User: How can a small helical binder grip a surface where prolines and other nonpolar groups lie among acidic side chains and exposed backbone? The target is the divalent-cation tolerance protein CutA from Alphaproteobacteria.

Target sequence: MRCAAPKGDQANSEQEVQVTECCTLYVTCPTRQAAVDIGRRLLTEKLIACANITVEMTSLYRWQGKVCEDPEVAMFIKTPRRKAAAAITRITELHPYDTPCIVQWDITAGHEDYLKWVGEVCGDEA

Starting minibinder: GPSIEEIINMLYPEIQETKKQIRFLKELNAQEPSDAIREQIEALQEYKAELVEMLMAKARELFELNQ

Co-folded model of the target and the binder:
Amino acid sequence: MRCAAPKGDQANSEQEVQVTECCTLYVTCPTRQAAVDIGRRLLTEKLIACANITVEMTSLYRWQGKVCEDPEVAMFIKTPRRKAAAAITRITELHPYDTPCIVQWDITAGHEDYLKWVGEVCGDEA
Amino acid sequence: GPSIEEIINMLYPEIQETKKQIRFLKELNAQEPSDAIREQIEALQEYKAELVEMLMAKARELFELNQ
Repeated sequence: MRCAAPKGDQANSEQEVQVTECCTLYVTCPTRQAAVDIGRRLLTEKLIACANITVEMTSLYRWQGKVCEDPEVAMFIKTPRRKAAAAITRITELHPYDTPCIVQWDITAGHEDYLKWVGEVCGDEA
Repeated sequence: GPSIEEIINMLYPEIQETKKQIRFLKELNAQEPSDAIREQIEALQEYKAELVEMLMAKARELFELNQ
């Protein structure tokens, strides 16, 4: 069966950005309690390996034609990329907001044993 | 009266429960569309928006108190 994609010459593409099998999910929450609850549930469900939750920060953003200012906390999650879509879906279900800040960042490098641990604690399957 | 933190701790679970009710009703409406179910979803969405606004207001109060 022939692949229809015209991307055949990309097999020898220019330098690729190297990425690992892990990623970070960046999430903001209105309260620490919401972030902790979300983090704990995702850990219990093996969708993430860890979550780091900050002290309160000032969030500035545009909403409905205004610049808004509210306190929030940031949550940095480490998870294997195979789990990322399921984790994002689950965070969306648990998050108080209808349009929560949830973004994924590739991890391009890191401590090898740490990254291996991230994959292992989330189990073998997605 | 309850403390700011106690109010926050009451609001978050209520928001979670309201979201679950909306999700359940949306699944029912997708299977068997109903004007009554759509109206219930809308009412619950308005209620949830009020709870979220209260949560944000209390979060601002707590942040200012701790400054």

Reply: It must cover the nonpolar patches while giving polar groups partners to replace the water it displaces. All structures and binding outcomes here are computed, and none has been tested experimentally.

User: The first step is L55I. The binder's Leu55, in helix 2, rests on the target's Pro30, Thr31 and Pro96.

Reply: This is a much poorer predicted binder than the start, with no reliable pose. Isoleucine branches closer to the backbone, which probably spoils the fit.

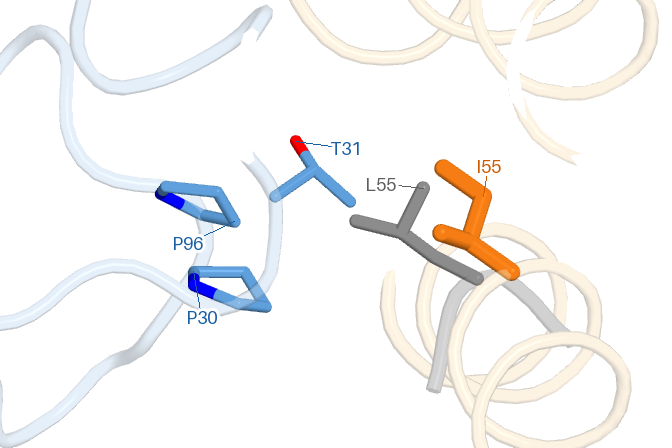
L55I overlaid on the earlier pose near Pro30, Thr31 and Pro96, with the old side chain gray, the new orange and target residues blue. In every panel, a dashed line is a polar contact in that particular model; the text goes by what most predictions agree on, which may be fewer bonds.

User: What about N9S, Y12L, R23I and K48N? In helix 1, Tyr12 covers target Gln33, Ala34, Asp37 and Pro96, hydrogen bonding to Asp37 and the Leu94 backbone. Asn9 and Arg23 graze the target, and Lys48 pairs with its Asp98.

Reply: Predicted binding falls sharply, and no clear pose emerges. Removing both the ring and the salt bridge may be responsible.

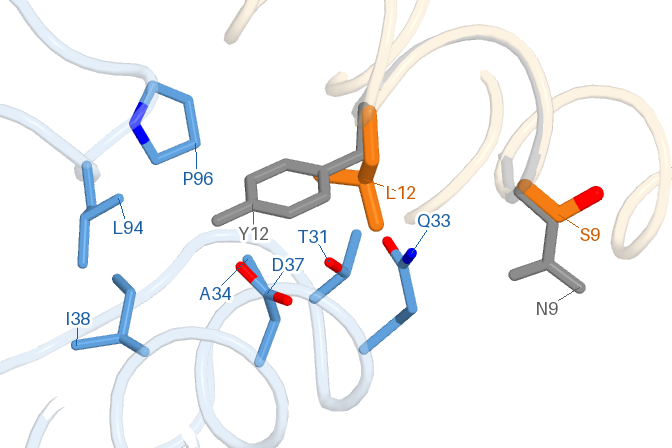
Y12L and N9S overlaid on the earlier pose near target Gln33, Asp37 and Pro96.

User: Next are I15L, K19Q and R60N. Ile15 touches target Pro96, Lys19 bonds to the backbone of Thr92 and His95, and Arg60 meets Asp70 and Pro71.

Reply: The result is a far poorer predicted binder whose placement is uncertain. Asparagine cannot keep the salt bridge to Asp70, one possible cause.

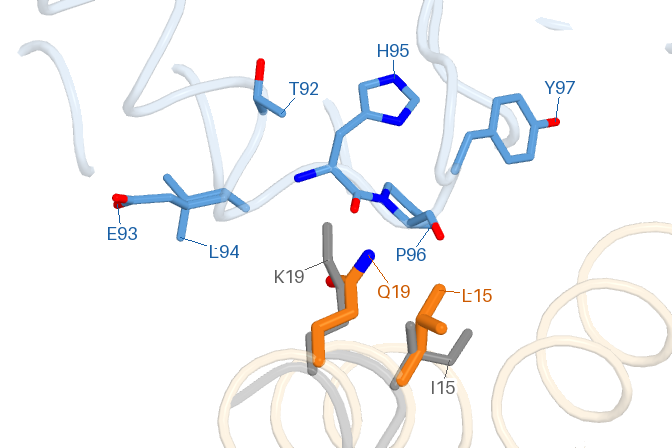
K19Q and I15L overlaid on the earlier pose beside target Thr92, His95 and Pro96.

User: And K48R, M56N and A59S? Lys48 pairs with target Asp98, Met56 lies against Tyr97, and Ala59 brushes Pro30, Thr31 and Pro71.

Reply: That gives a poorer predicted binder, without a dependable pose. Arginine keeps the charge, so the added polarity at 56 and 59 may be the cost.

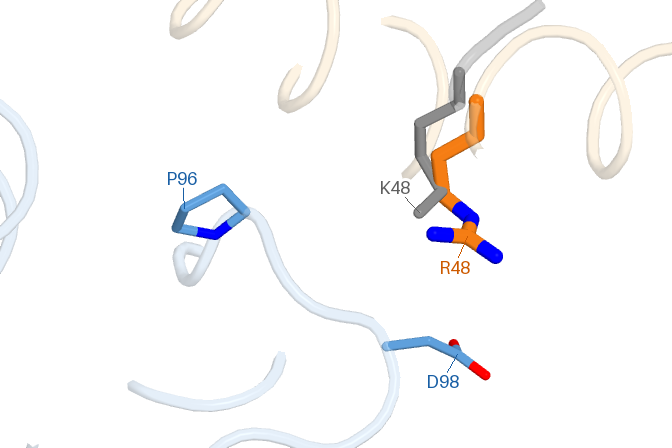
K48R near target Pro96 and Asp98.

User: How do I15V, R23W and A59I fare? Ile15 sits on target Pro96, while Arg23 skims Glu93 and Ala59 makes only light contact.

Reply: They make a much poorer predicted binder that finds no settled position. Valine may fall short of the proline, or the larger residues may crowd the interface.

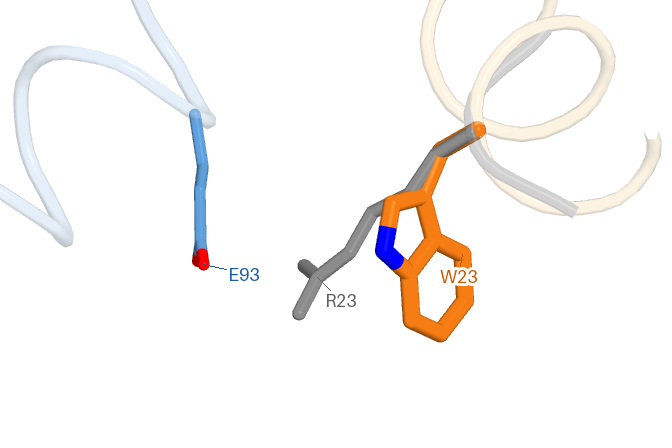
R23W overlaid on the earlier pose near target Glu93.

User: Consider Y12H, R23N, L55Y and F63Y. Tyr12 and Leu55 share target Pro96, Arg23 is near Glu93, and Phe63 leans on Glu56 and Pro71.

Reply: Modeled binding is far weaker, and the pose is unresolved. Tyrosine could be too bulky at 55, though none of these mutations is isolated.

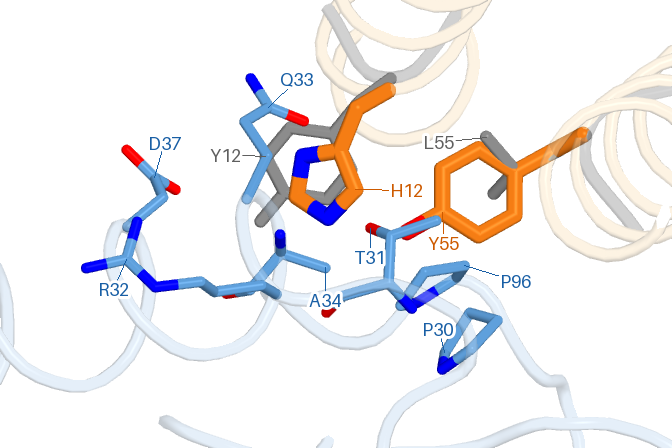
Y12H and L55Y overlaid on the earlier pose around target Thr31, Asp37 and Pro96.

User: What does I8L do alone? Ile8 packs against target Thr31.

Reply: Predicted binding is essentially unchanged, so the start remains the best design so far. Leu8 only brushes Thr31 and Gln33, and binder Tyr12 loses its bond to the Leu94 backbone. The interface apparently tolerates some loosening here.

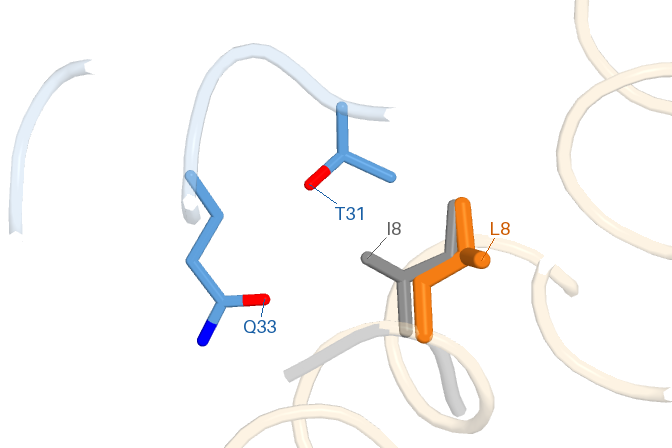
I8L beside target Thr31 and Gln33.

User: Then Q16T, K19R and F63R? Gln16 grazes target Leu94, Lys19 bonds to the nearby backbone, and Phe63 covers Glu56 and Pro71.

Reply: A far poorer predicted binder results, with no trustworthy pose. Arginine may fit badly against the backbone, or be a poor substitute for the ring at 63.

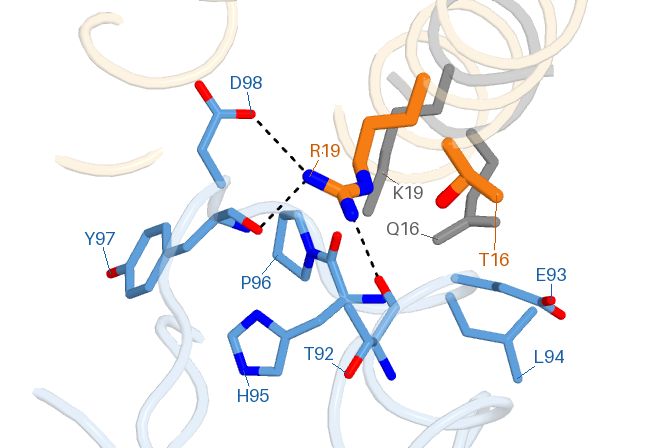
K19R and Q16T along the target stretch from Thr92 to Asp98.

User: Take Q16D, M56L and R60K. The original residues meet target Leu94, Tyr97 and Asp70, respectively.

Reply: This is a poorer predicted binder, and its docking is uncertain. Burying aspartate beside leucine could be costly, and lysine may not reproduce arginine's pairing.

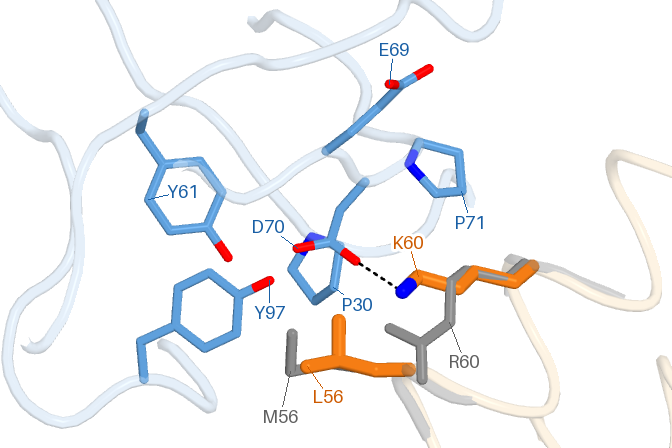
R60K and M56L near target Asp70, Pro71 and Tyr97.

User: What about P13H? Pro13, in helix 1, has no steady contact with the target.

Reply: It is a better predicted binder and becomes the best design so far. His13 makes no steady contact either. Binder Lys48 gains a bond to the target's Pro96 backbone, while Tyr12 lets go of Gln33 and Leu94, and Met56 of Tyr97. These shifts do not explain the gain, but replacing proline, which lacks a backbone NH, may steady the helix.

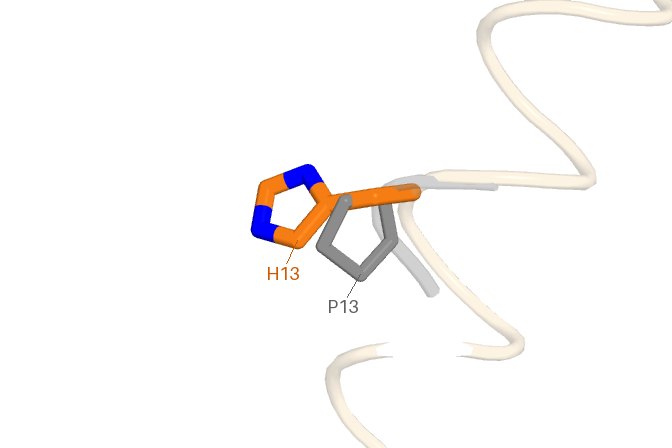
P13H, with no target residue close enough to draw.

User: On that design come Y12F, V52A and F63W. Tyr12 bonds to target Asp37, Val52 touches Tyr97, and Phe63 meets Glu56 and Pro71.

Reply: The combination is a poorer predicted binder. Both new rings keep their packing, but Phe12 cannot bond to Asp37 and Ala52 no longer reaches Tyr97. Binder Lys19 and Lys48 also lose backbone bonds. These losses seem to outweigh new bonds from binder Gln16 to target Asp37 and Arg41.

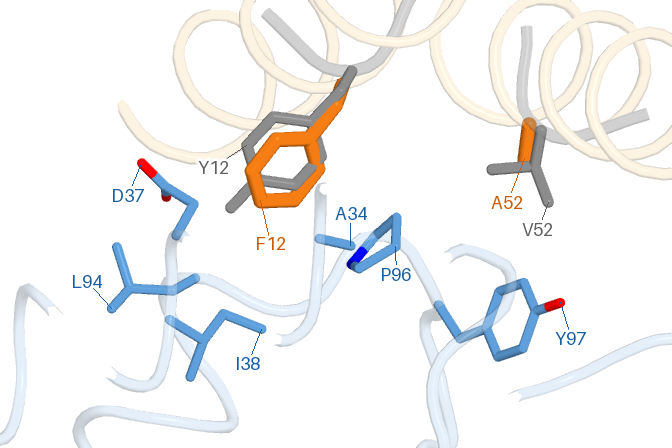
Y12F and V52A near target Asp37, Pro96 and Tyr97.

User: And E5N, Y12L, K48R and L55I? Glu5 grazes target Gln33, Tyr12 bonds to Asp37, Lys48 holds Asp98 and the Pro96 backbone, and Leu55 spans Pro30, Thr31 and Pro96.

Reply: Predicted binding declines. Arg48 keeps the salt bridge, but Asn5 has no steady partner, Leu12 loses Asp37, and Ile55 retains only Pro30. Thinner packing is a likely cause, consistent with L55I alone.

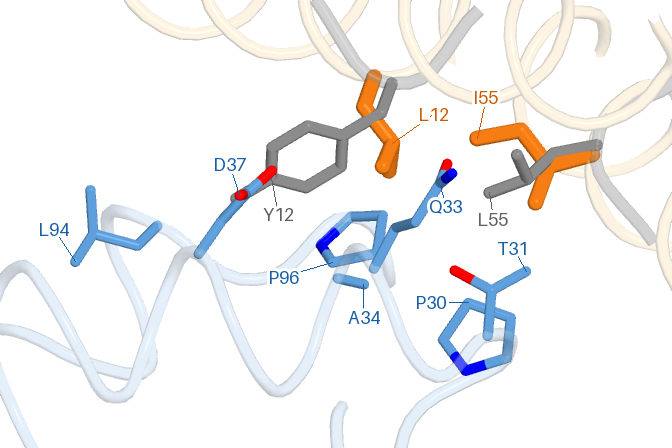
Y12L and L55I near target Pro30, Thr31, Asp37 and Pro96.

User: How about Y12L, I15V and K19M? Tyr12 and Ile15 share target Pro96, and Lys19 bonds to the backbone of Thr92, Glu93 and His95.

Reply: They yield a much poorer predicted binder with no convincing pose. Smaller side chains probably uncover the proline, and methionine cannot donate lysine's hydrogen bonds.

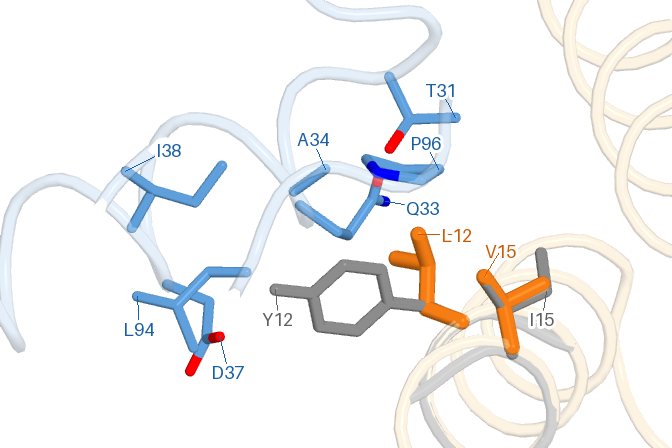
Y12L and I15V overlaid on the earlier pose near target Asp37, Leu94 and Pro96.

User: Next are N9S, Q16I and K20R. Asn9 skims target Gln33, Gln16 packs on Leu94 and bonds to its backbone, and Lys20 has no steady partner.

Reply: This better predicted binder is carried forward as the best design so far. Ser9 and Arg20 change little in contact, while Ile16 offers Leu94 a nonpolar surface, which plausibly helps. Binder Tyr12 regains the Leu94 backbone and Met56 regains Tyr97, though Lys19 and Lys48 give up their bonds to Glu93 and Pro96.

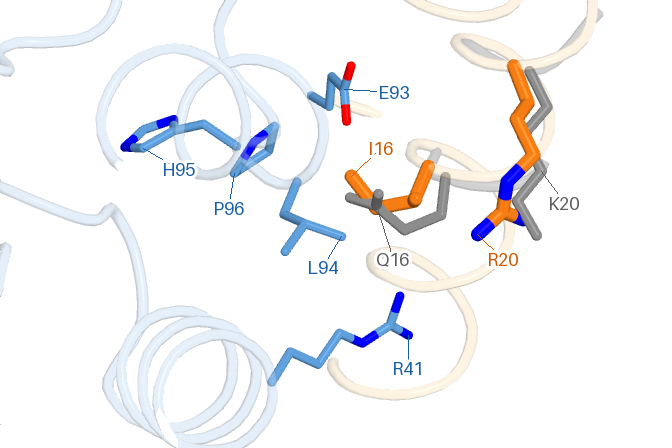
Q16I and K20R near target Arg41, Glu93 and Leu94.

User: What of L55E, M56H and F63M? Leu55 covers target Thr31 and Pro96, Met56 touches Tyr97, and Phe63 meets Glu56 and Pro71.

Reply: Out comes a far poorer predicted binder. His56 hydrogen bonds to Tyr97, Met63 keeps its packing, and helix 1 adds contacts, but Glu55 loses Pro96. A charge on this largely nonpolar patch is the likeliest problem.

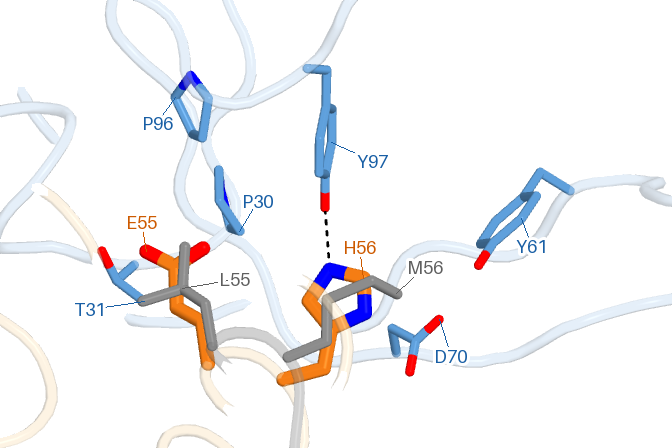
L55E and M56H near target Thr31, Pro96 and Tyr97.

User: Then T18I, K19N, M54Q and F63H? Thr18 and Met54 lack steady contacts, Lys19 bonds to the target backbone at Thr92 and His95, and Phe63 rests on Glu56 and Pro71.

Reply: The variant is a better predicted binder and takes over as the best design so far. Asn19 bonds to the backbone of Glu93 and His95, and His63 keeps the ring packing while adding a hydrogen bond to Glu56. Binder Arg23 now pairs with Glu93, although it nears the like-charged target Arg90. Ile18 and Gln54 stay clear. The polar pairings may explain the gain, but no mutation earns sole credit.

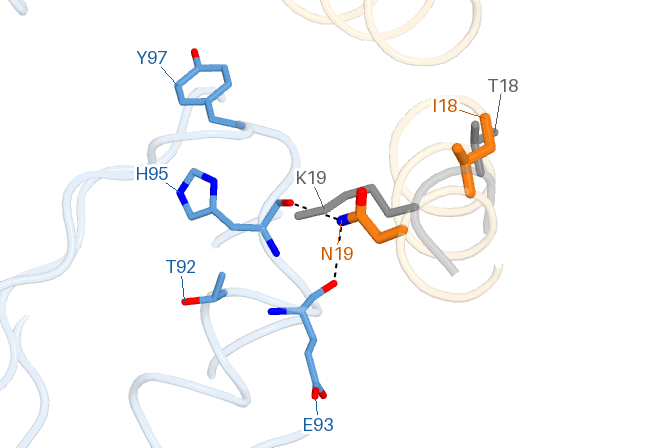
K19N and T18I near target Thr92, Glu93 and His95.

User: And I8E, Y12F, I15F and K48M? Ile8 touches target Thr31, Tyr12 bonds to the Leu94 backbone, Ile15 sits on Pro96, and Lys48 pairs with Asp98.

Reply: Predicted binding drops steeply, leaving no reliable pose. Losing the hydroxyl and the salt bridge could both matter, as could extra bulk at 15.

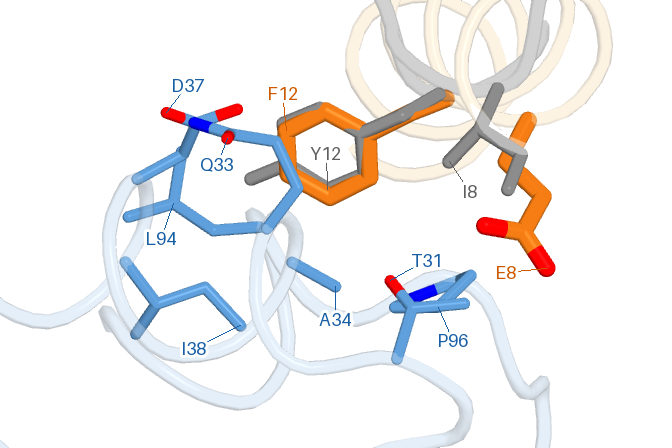
Y12F and I8E overlaid on the earlier pose near target Thr31, Asp37 and Leu94.

User: Which design is best overall?

Reply: The one carrying N9S, P13H, Q16I, T18I, K19N, K20R, M54Q and F63H. It is a far better predicted binder than the start, with a confidently modeled interface.

Its sequence: GPSIEEIISMLYHEIIEINRQIRFLKELNAQEPSDAIREQIEALQEYKAELVEQLMAKARELHELNQ

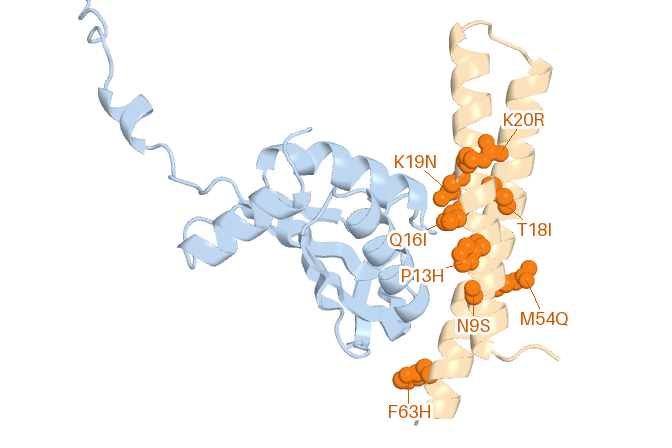
The final complex, with the target pale blue, the binder pale orange and changed side chains as orange spheres.

User: What does this target want from a binder?

Reply: The predictions favor covering target Pro96 with binder Tyr12, Ile15 and Leu55, with tyrosine's hydroxyl free to bond nearby. Nonpolar residues at binder positions 8, 16, 52 and 56 suit target Thr31, Leu94 and Tyr97. Around that core, they favor a hydrogen bond donor such as Asn19 facing the target backbone, a polar ring such as His63 beside Glu56, and positive charges at 23, 48 and 60 opposite Glu93, Asp98 and Asp70.

They disfavor proline at binder position 13 and isoleucine at 55. Charge or bulk at 55, replacing Tyr12 and shrinking Ile15 also look unfavorable, although those mutations only appear in combination with others.